# Shaping a minibinder for an RNA 2',3'-cyclic phosphodiesterase

The target is an RNA 2',3'-cyclic phosphodiesterase from unclassified Elusimicrobiota.

Target sequence: MRLFVASFFEPGFEDRLKDIAGYARANAGIGTVKWVEPRNFHLTYAFLGEVPQTKAAVKGMEAGLEGLKSFRISTGSFGVFPSSRHPSVLWAGIAEGAGDLRQLAGKLAEGLTGAGLVFENRFEPHVTIGRVKRRLPDNFIRRASDFSLAKKAVSSLCSVELVESVLTPEGPAYRQIYSKKLLPYEKS

Starting binder: KEITEEFLDNLEDAKLELLEQFYKTYGNADKEEYKKGYKKMYKEFKKEQKKIFEFYGFDVSDLE

The predicted pose of the binder on its target:
């Protein structure tokens, strides 16, 4: 089973990500980028790869996420991996809640490692919106970043999902195997 | 077997996803670690490519 651990977004936040991706699509040129379908937008905490069964991942998630509260997130900048000289991955950034996401990812990694899973333990808060196939136009990243920063969408991050990436006759699909809800945030 | 858009999409997705993980982990690594990471990613891609070929009913002997 090919597994990863991620969060998905509420409709309002997803709609803003669609707008950012739509702007990027309008400015990238035809056939330049393989775009992620908006329903598949997610924030990945851990990519587990091929795992024979889900028990260890579920155990690790329960241990790592125990007692964690929901928190506020907002859209941020627009960026690339690995660099603007060699853009391969286009992403929308997180501004508000980035620190909380790093704490969550750290605790999650402790839980997963304690459950015996081995994976690359590096986290950068980002939402992949597309993967670059050909050279992007000049100034594309700056223009997409200006668009992203012009309007902020805000949401609550409330759950973390264990997801399987599944081959289907219609292409790759995501199947949620398990969901851990975070505790409600209460003032004080 | 006919080459479908879905088959090509699966191959491209597998490649791009593995490149994303590679760049996230090794994009700023030194030369030796970068090379090791790239070789590991390429091996993983060959495995995924074989799985996709088998899923769509293509002969995998031509991949080796």
């Amino acid at each position: 089973m090919r597994l990863f651990v991620a969060s998905f977004f509420e409709p309002g936040f997803e709609d803003r990500l669609k707008d950012i991706a739509g702007y990027a699509r309008a400015n990238a040129g035809i056939g330049t980028v393989k775009w992620v379908e908006p329903r598949n937008f997610h924030l990945t905490y851990a990519f587990l790869g091929e795992v024979p069964q889900t028990k260890a991942a579920v155990k690790g998630m329960e241990a790592g996420l125990e007692g964690l509260k929901s928190f506020r997130i907002s859209t941020g900048s627009f960026g690339v991996f690995p660099s603007s000289r060699h853009p391969s991955v286009l992403w929308a950034g997180i501004a508000e809640g980035a620190g909380d996401l790093r704490q969550l990812a750290g605790k999650l990694a402790e839980g997963l490692t304690g459950a015996g899973l081995v994976f690359e333990n590096r986290f950068e808060p980002h939402v992949t919106i597309g993967r670059v196939k050909r050279r992007l136009p000049d100034n594309f990243i700056r223009r997409a970043s200006d668009f992203s920063l012009a309007k902020k969408a805000v949401s609550s991050l409330c759950s973390v999902e264990l997801v399987e990436s599944v081959l289907t006759p219609e292409g790759p699909a995501y199947r949620q195997i398990y969901s851990k809800k975070l505790l409600p945030y209460e003032k004080s | 077997k006919e080459i479908t858009e879905e088959f090509l999409d699966n191959l491209e997705d597998a490649k791009l996803e593995l490149l994303e993980q590679f760049y996230k982990t090794y994009g700023n690594a030194d030369k030796e670690e970068y090379k090791k990471g790239y070789k590991k990613m390429y091996k993983e891609f060959k495995k995924e490519q074989k799985k996709i070929f088998e899923f769509y009913g293509f002969d995998v002997s031509d991949l080796e």

All structures and binding outcomes here are computed rather than measured, so they may be mistaken.

## 1. What do E6H and F55H do?

The calculation disfavors this mutant, so the starting design stays. The swaps put histidines in the binder's first and second helices. Neither version settles convincingly on the target, leaving no contacts to explain the difference.

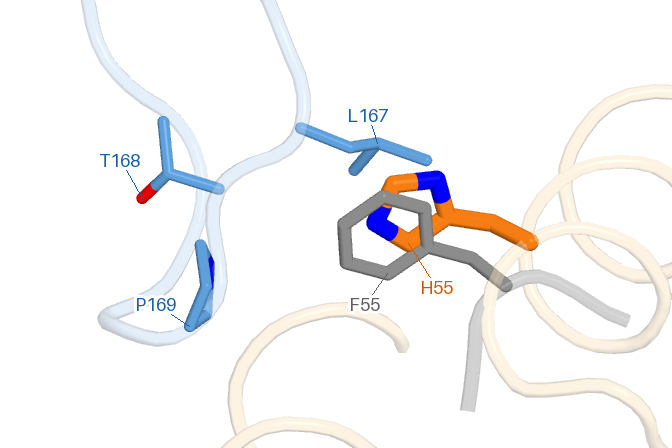
F55H beside target Leu167, Thr168 and Pro169, with the old side chain gray, the new one orange and target residues blue. These views use one predicted model apiece and draw its polar contacts as dashes; the text counts only contacts that most of the models share.

## 2. How do A14I and K24F fare?

The modelled interface improves, and both swaps carry forward. The binder now has a defined position, with Ile14 against target Leu167, Gly171 and Pro172, and Phe24 among target Phe47, Arg122, Phe123 and His126. These hydrophobic side chains plausibly anchor the first helix at separate patches, though the credit cannot be divided.

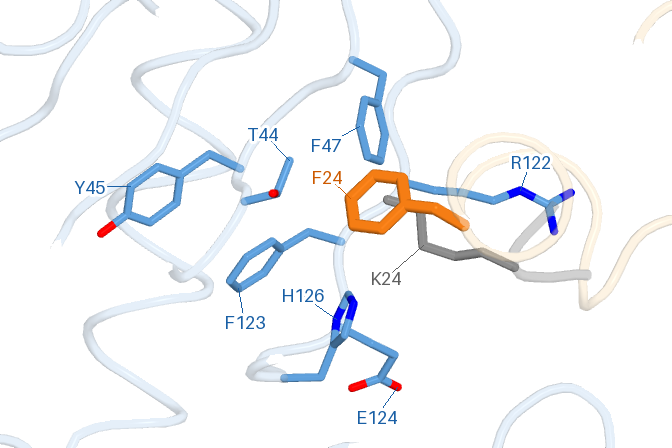
K24F with target residues including Phe47, Arg122, Phe123 and His126.

## 3. What comes of L16Y, E17M, L18E and Q21T?

By the model, this mutant is far less likely to bind, and its placement becomes uncertain. Beforehand, binder Glu17 hydrogen-bonds to target Ser165 and Tyr174, and binder Gln21 to target Arg2. Binder Leu16 rests on target Arg131, while Leu18 grazes target Arg2. Methionine cannot replace glutamate's hydrogen bonds, which is one possible cause among several.

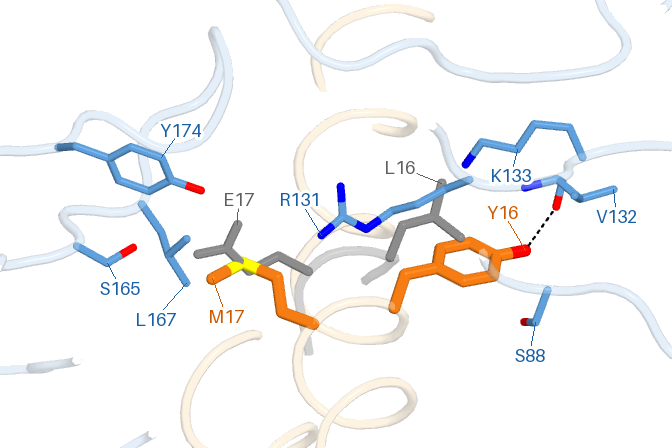
E17M and L16Y with target residues including Arg131, Ser165 and Tyr174.

## 4. Does T25V make a difference?

The modelled interface is about as good as before, and the swap is not kept. Like threonine, valine at this first-helix position touches target Glu120 and hydrogen-bonds through its backbone to target Arg122. The threonine hydroxyl therefore seems dispensable.

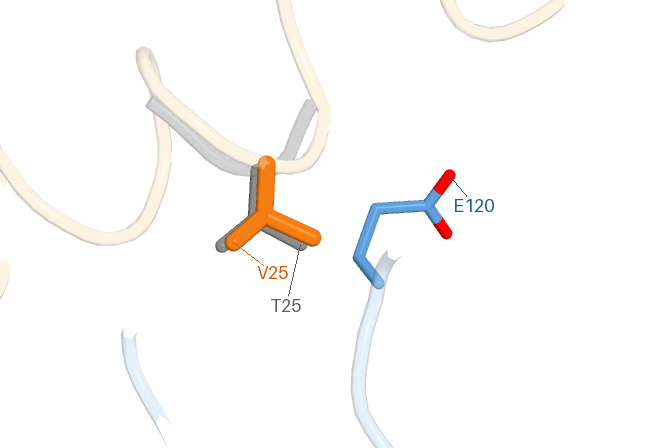
T25V beside target Glu120.

## 5. And what about T25S?

The calculation has no real preference, so binder Thr25 stays. Serine still meets target Glu120, but the backbone hydrogen bond to target Arg122 disappears. Apparently neither that bond nor threonine's methyl group contributes much.

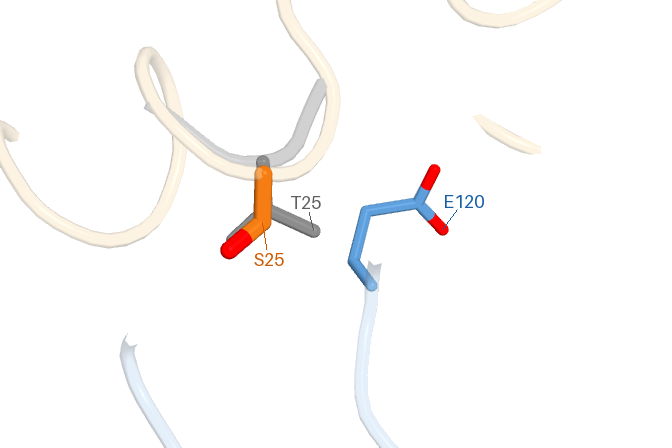
T25S next to target Glu120.

## 6. What happens with L18D and F24D?

The pair is expected to reduce affinity sharply. Binder Leu18 only brushes target Arg2, but Phe24 sits in the target's aromatic patch of Phe47, Phe123 and His126. With aspartates in their places, no reliable binding arrangement emerges. A short, charged side chain probably suits that patch poorly, although L18D may share the blame.

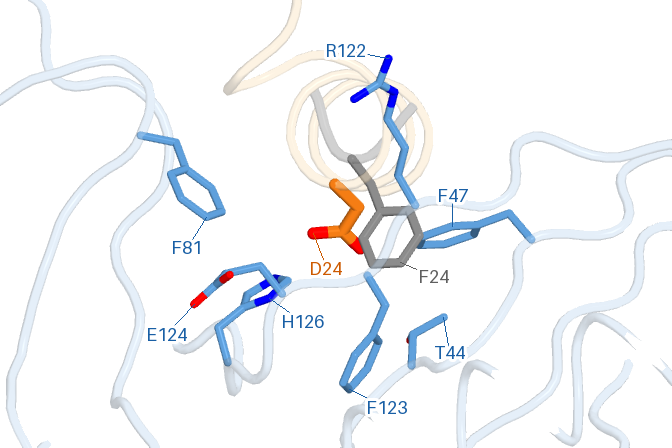
F24D amid target residues including Phe47, Phe123 and His126.

## 7. How does N28W play out?

Predicted affinity is essentially unchanged, and the swap is left behind. In the binder's loop, Asn28 skims target Arg122, whereas the larger tryptophan lies against both Arg122 and Glu124. Elsewhere, binder Leu19 gains contact with target Arg131, and binder Asp9 loses its salt bridge to target Lys133. The gains and losses may cancel.

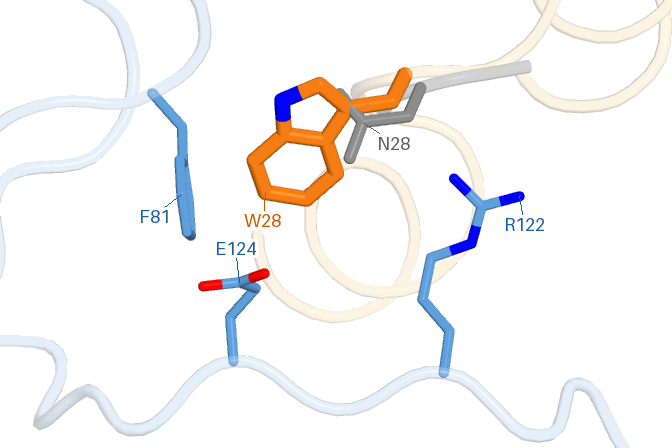
N28W with target Phe81, Arg122 and Glu124.

## 8. Where do N10M, Q21G, G27S and Y34F lead?

The modelled interface deteriorates, and the binder has no clear position. The swaps remove binder Asn10, which hydrogen-bonds to the backbone of target Pro169, and binder Gln21, which bonds to target Arg2. Glycine may also loosen the first helix. Binder Gly27 and Tyr34 have only glancing contacts to lose, but cannot be ruled out.

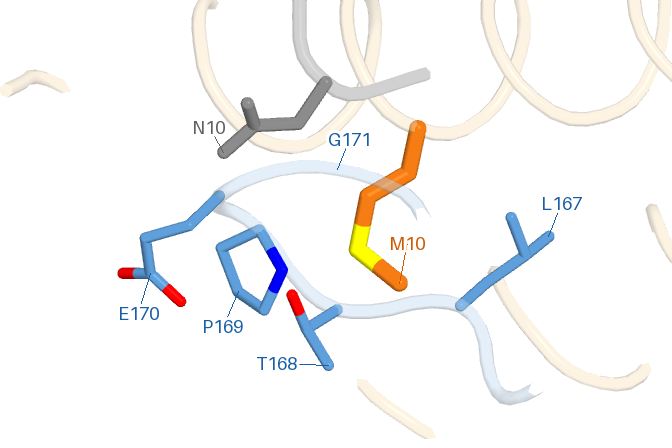
N10M beside the target stretch from Leu167 to Gly171.

## 9. What is the effect of I14N?

This mutant is disfavored by the calculation. Binder Ile14 nestles against target Leu167, Gly171 and Pro172, but with asparagine the model cannot place the binder reliably. Asparagine is similar in size yet polar, so this lone swap suggests that the patch needs a hydrophobic partner.

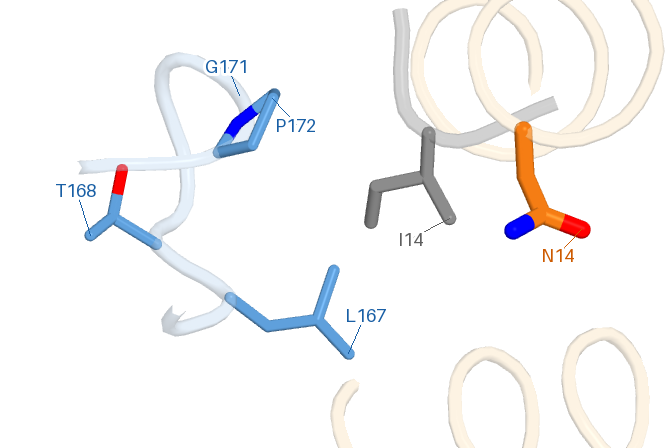
I14N with target Leu167, Thr168, Gly171 and Pro172.

## 10. How does the model judge D9Y, I14L, L16D and F24W?

It finds the mutant less likely to bind and gives it no dependable position. Tyrosine cannot keep binder Asp9's salt bridges to target Lys34 and Lys133, and aspartate replaces the leucine resting on target Arg131. Binder positions 14 and 24 stay hydrophobic but change shape. Whether either would be tolerated alone is unknown.

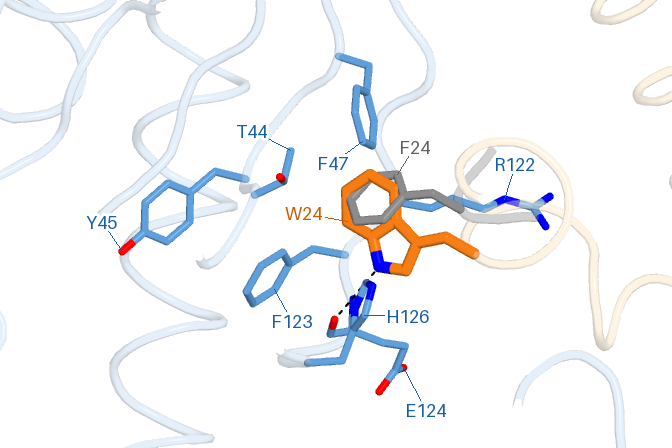
F24W among target residues including Phe47, Arg122, Phe123 and His126.

## 11. What follows from N10Y and E48V?

Together they are expected to reduce affinity. In the best design so far, binder Asn10 meets the target loop at Pro169 and Glu170, and Glu48, on the second helix, leans on target Leu167. Tyrosine may be too bulky beside that loop, but the mutant's placement is too uncertain to confirm it.

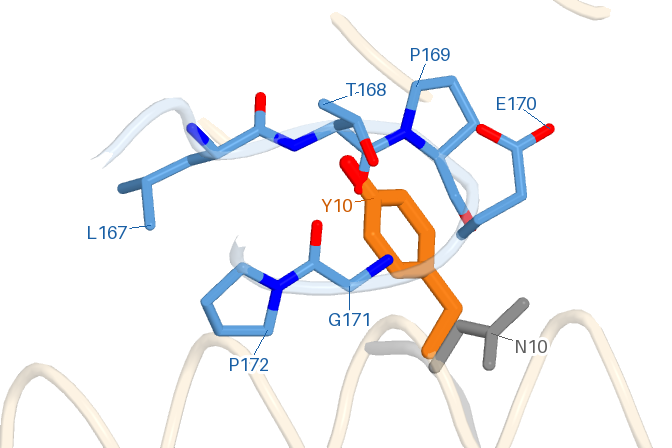
N10Y laid onto the earlier design's pose, beside target Leu167 through Pro172.

## 12. Do L19V and Q21N change anything?

Yes, the modelled interface deteriorates, leaving no well-defined complex. Binder Leu19 hardly reaches target Ser88, while Gln21 hydrogen-bonds to target Arg2 and lies against Phe47. Asparagine keeps the amide but is a carbon shorter, so it may fall short of those partners. Both new residues also tend to favor helices less.

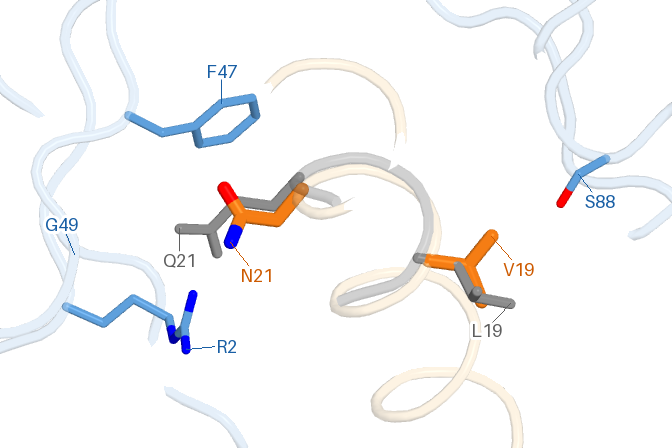
Q21N and L19V overlaid on the earlier design's pose, with target Arg2, Phe47, Gly49 and Ser88.

## 13. What does Q21E do?

This swap is expected to enhance affinity, giving a new best design so far. Binder Glu21 keeps the contact with target Phe47 and turns the hydrogen bond to target Arg2 into a salt bridge. Glutamine's reach combined with a complementary charge is the likely reason, consistent with the setbacks in mutants carrying shorter, neutral residues here.

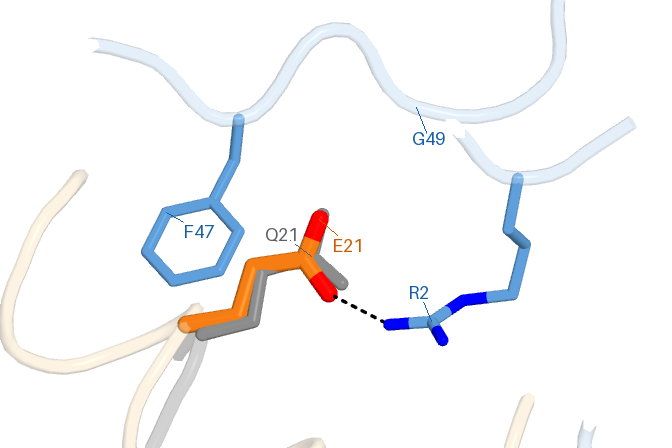
Q21E with target Arg2, Phe47 and Gly49.

## 14. How do T25D and E33K turn out?

The calculation favors the pair, and both are kept. Binder Asp25 touches target Glu120 as threonine does. On the second helix, Glu33 has no lasting contact, whereas Lys33 forms a salt bridge with that same target glutamate. Binder Tyr26 also reaches it, and binder Asp13 and Leu16 engage target Lys133. The charge reversal is an appealing explanation, but it is not tested alone.

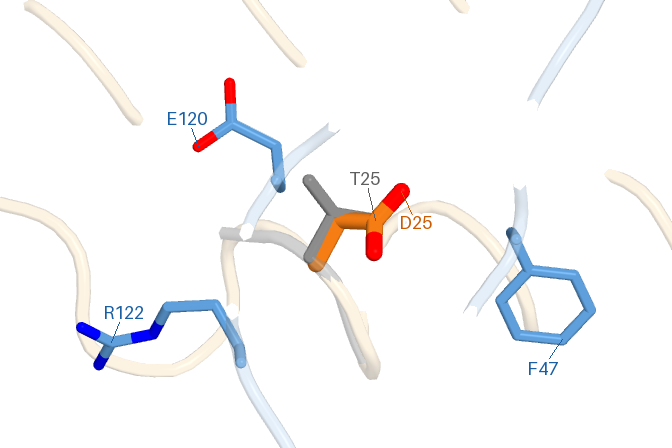
T25D with target Phe47, Glu120 and Arg122.

## 15. What about I14A, K33E, I52V and F58Y?

The modelled interface deteriorates badly. Binder Ala14 loses isoleucine's hold on target Leu167, Gly171 and Pro172, and Glu33 gives up the salt bridge to target Glu120. Binder position 52 shifts from target Pro169 to Leu167, position 58 still lacks a steady partner, and binder Asp13 and Leu16 let go of target Lys133. The reversions at 14 and 33 look the likeliest causes.

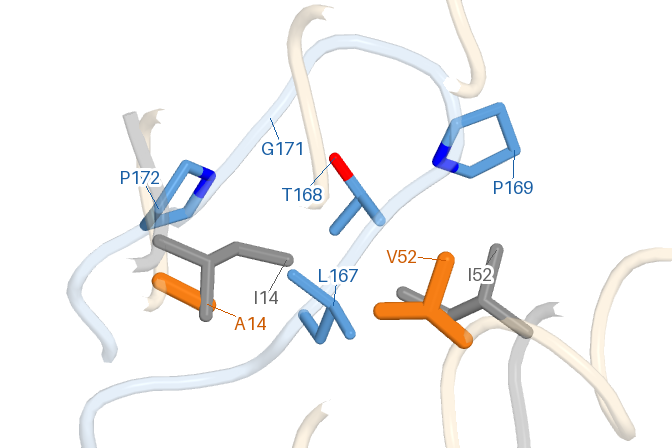
I14A and I52V with target residues including Leu167, Pro169 and Pro172.

## 16. What results from N10A, F45L, E48N and F55M?

This mutant is more likely to bind, by the model, and all four swaps carry forward. Unlike the phenylalanine it replaces, binder Met55 settles against target Leu167, Thr168 and Pro169. Binder Asn48 keeps contact with Leu167, joined by Lys51 and Ile52, while Leu45 stays off the interface.

Binder Ala10 still touches target Glu170 but forfeits the hydrogen bond to Pro169. The salt bridges to target Lys133 also go, and binder Glu44 nears the like-charged target Glu50. Closer packing by the second helix may outweigh these costs.

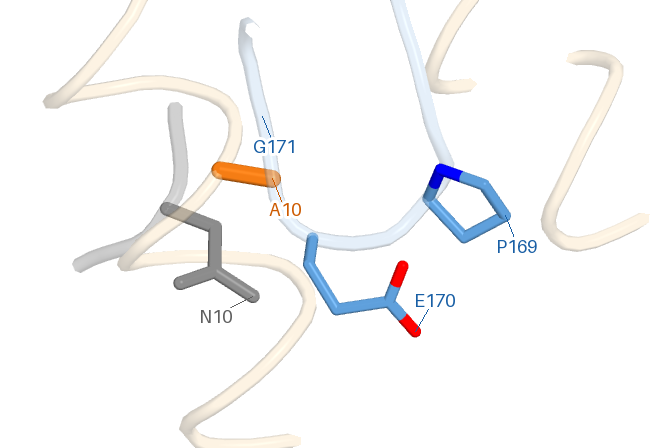
N10A beside target Pro169, Glu170 and Gly171.

## 17. Does D30P matter?

The calculation rates it about the same, so binder Asp30 remains. Neither residue at this loop position makes lasting contact with the target. A salt bridge appears between binder Lys47 and target Glu50, without evident benefit.

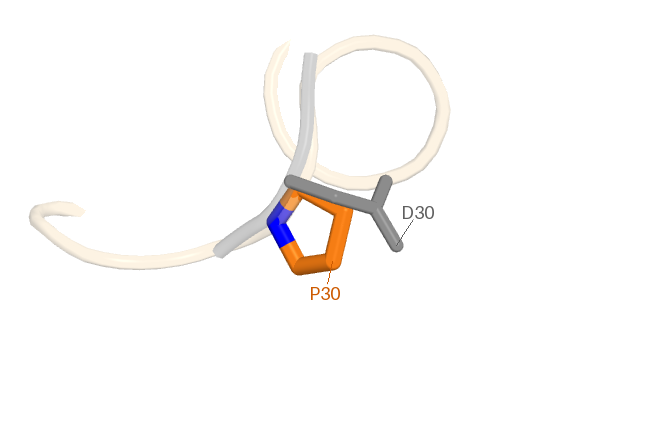
D30P, with no target residue near enough to draw.

## 18. How do E20L, K33H, N48L and M55I fare?

They are strongly disfavored by the calculation, and the binder loses its defined position. Binder Glu20 hydrogen-bonds to target His126 and Thr128 and forms a salt bridge with Arg131, none of which leucine can do. Mostly neutral histidine is also a poor substitute for lysine opposite target Glu120. These losses probably matter, though the other swaps could disturb packing around target Leu167.

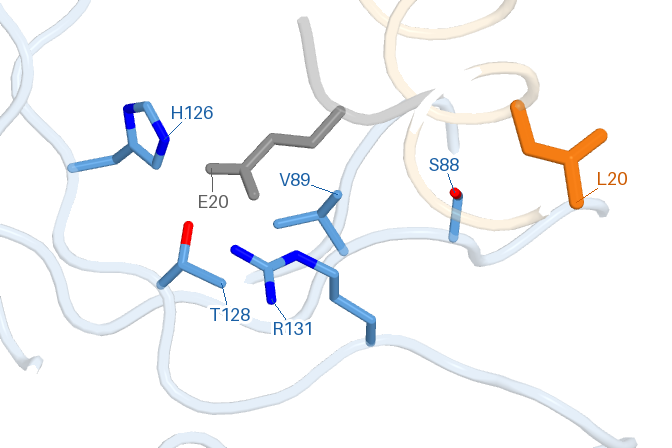
E20L laid onto the earlier design's pose, with target Ser88, Val89, His126, Thr128 and Arg131.

## What does this target want from a binder?

The best design overall is mutant 16, which carries N10A, A14I, Q21E, K24F, T25D, E33K, F45L, E48N and F55M. The model is confident of its interface and finds it far more likely to bind than the start.

Final binder: KEITEEFLDALEDIKLELLEEFYFDYGNADKEKYKKGYKKMYKELKKNQKKIFEMYGFDVSDLE

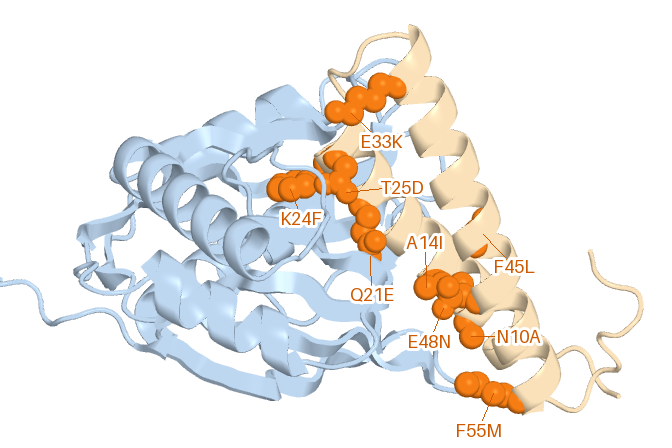
The final complex, with the target pale blue, the binder pale orange and side chains that differ from the start as orange spheres.

On the binder's first helix, the predictions favor a hydrophobic Ile14 against target Leu167 and Pro172, and an aromatic Phe24 against target Phe47, Phe123 and His126. Between them, binder Glu21 pairs with target Arg2, Glu20 with target His126, Thr128 and Arg131, and Glu17 with target Tyr174. Single swaps support the choices at 14 and 21, while the others rest on contacts and combined swaps.

On the second helix, the predictions favor a positive Lys33 opposite target Glu120, and nonpolar packing from Ile52 and Met55 around target Leu167. Binder positions 25, 28 and 30 look tolerant.

The calculations argue against small or polar residues at 14 and 24, shortening 21, and stripping the charges from 17, 20 or 33. More tentatively, they also discourage a bulky side chain at 10.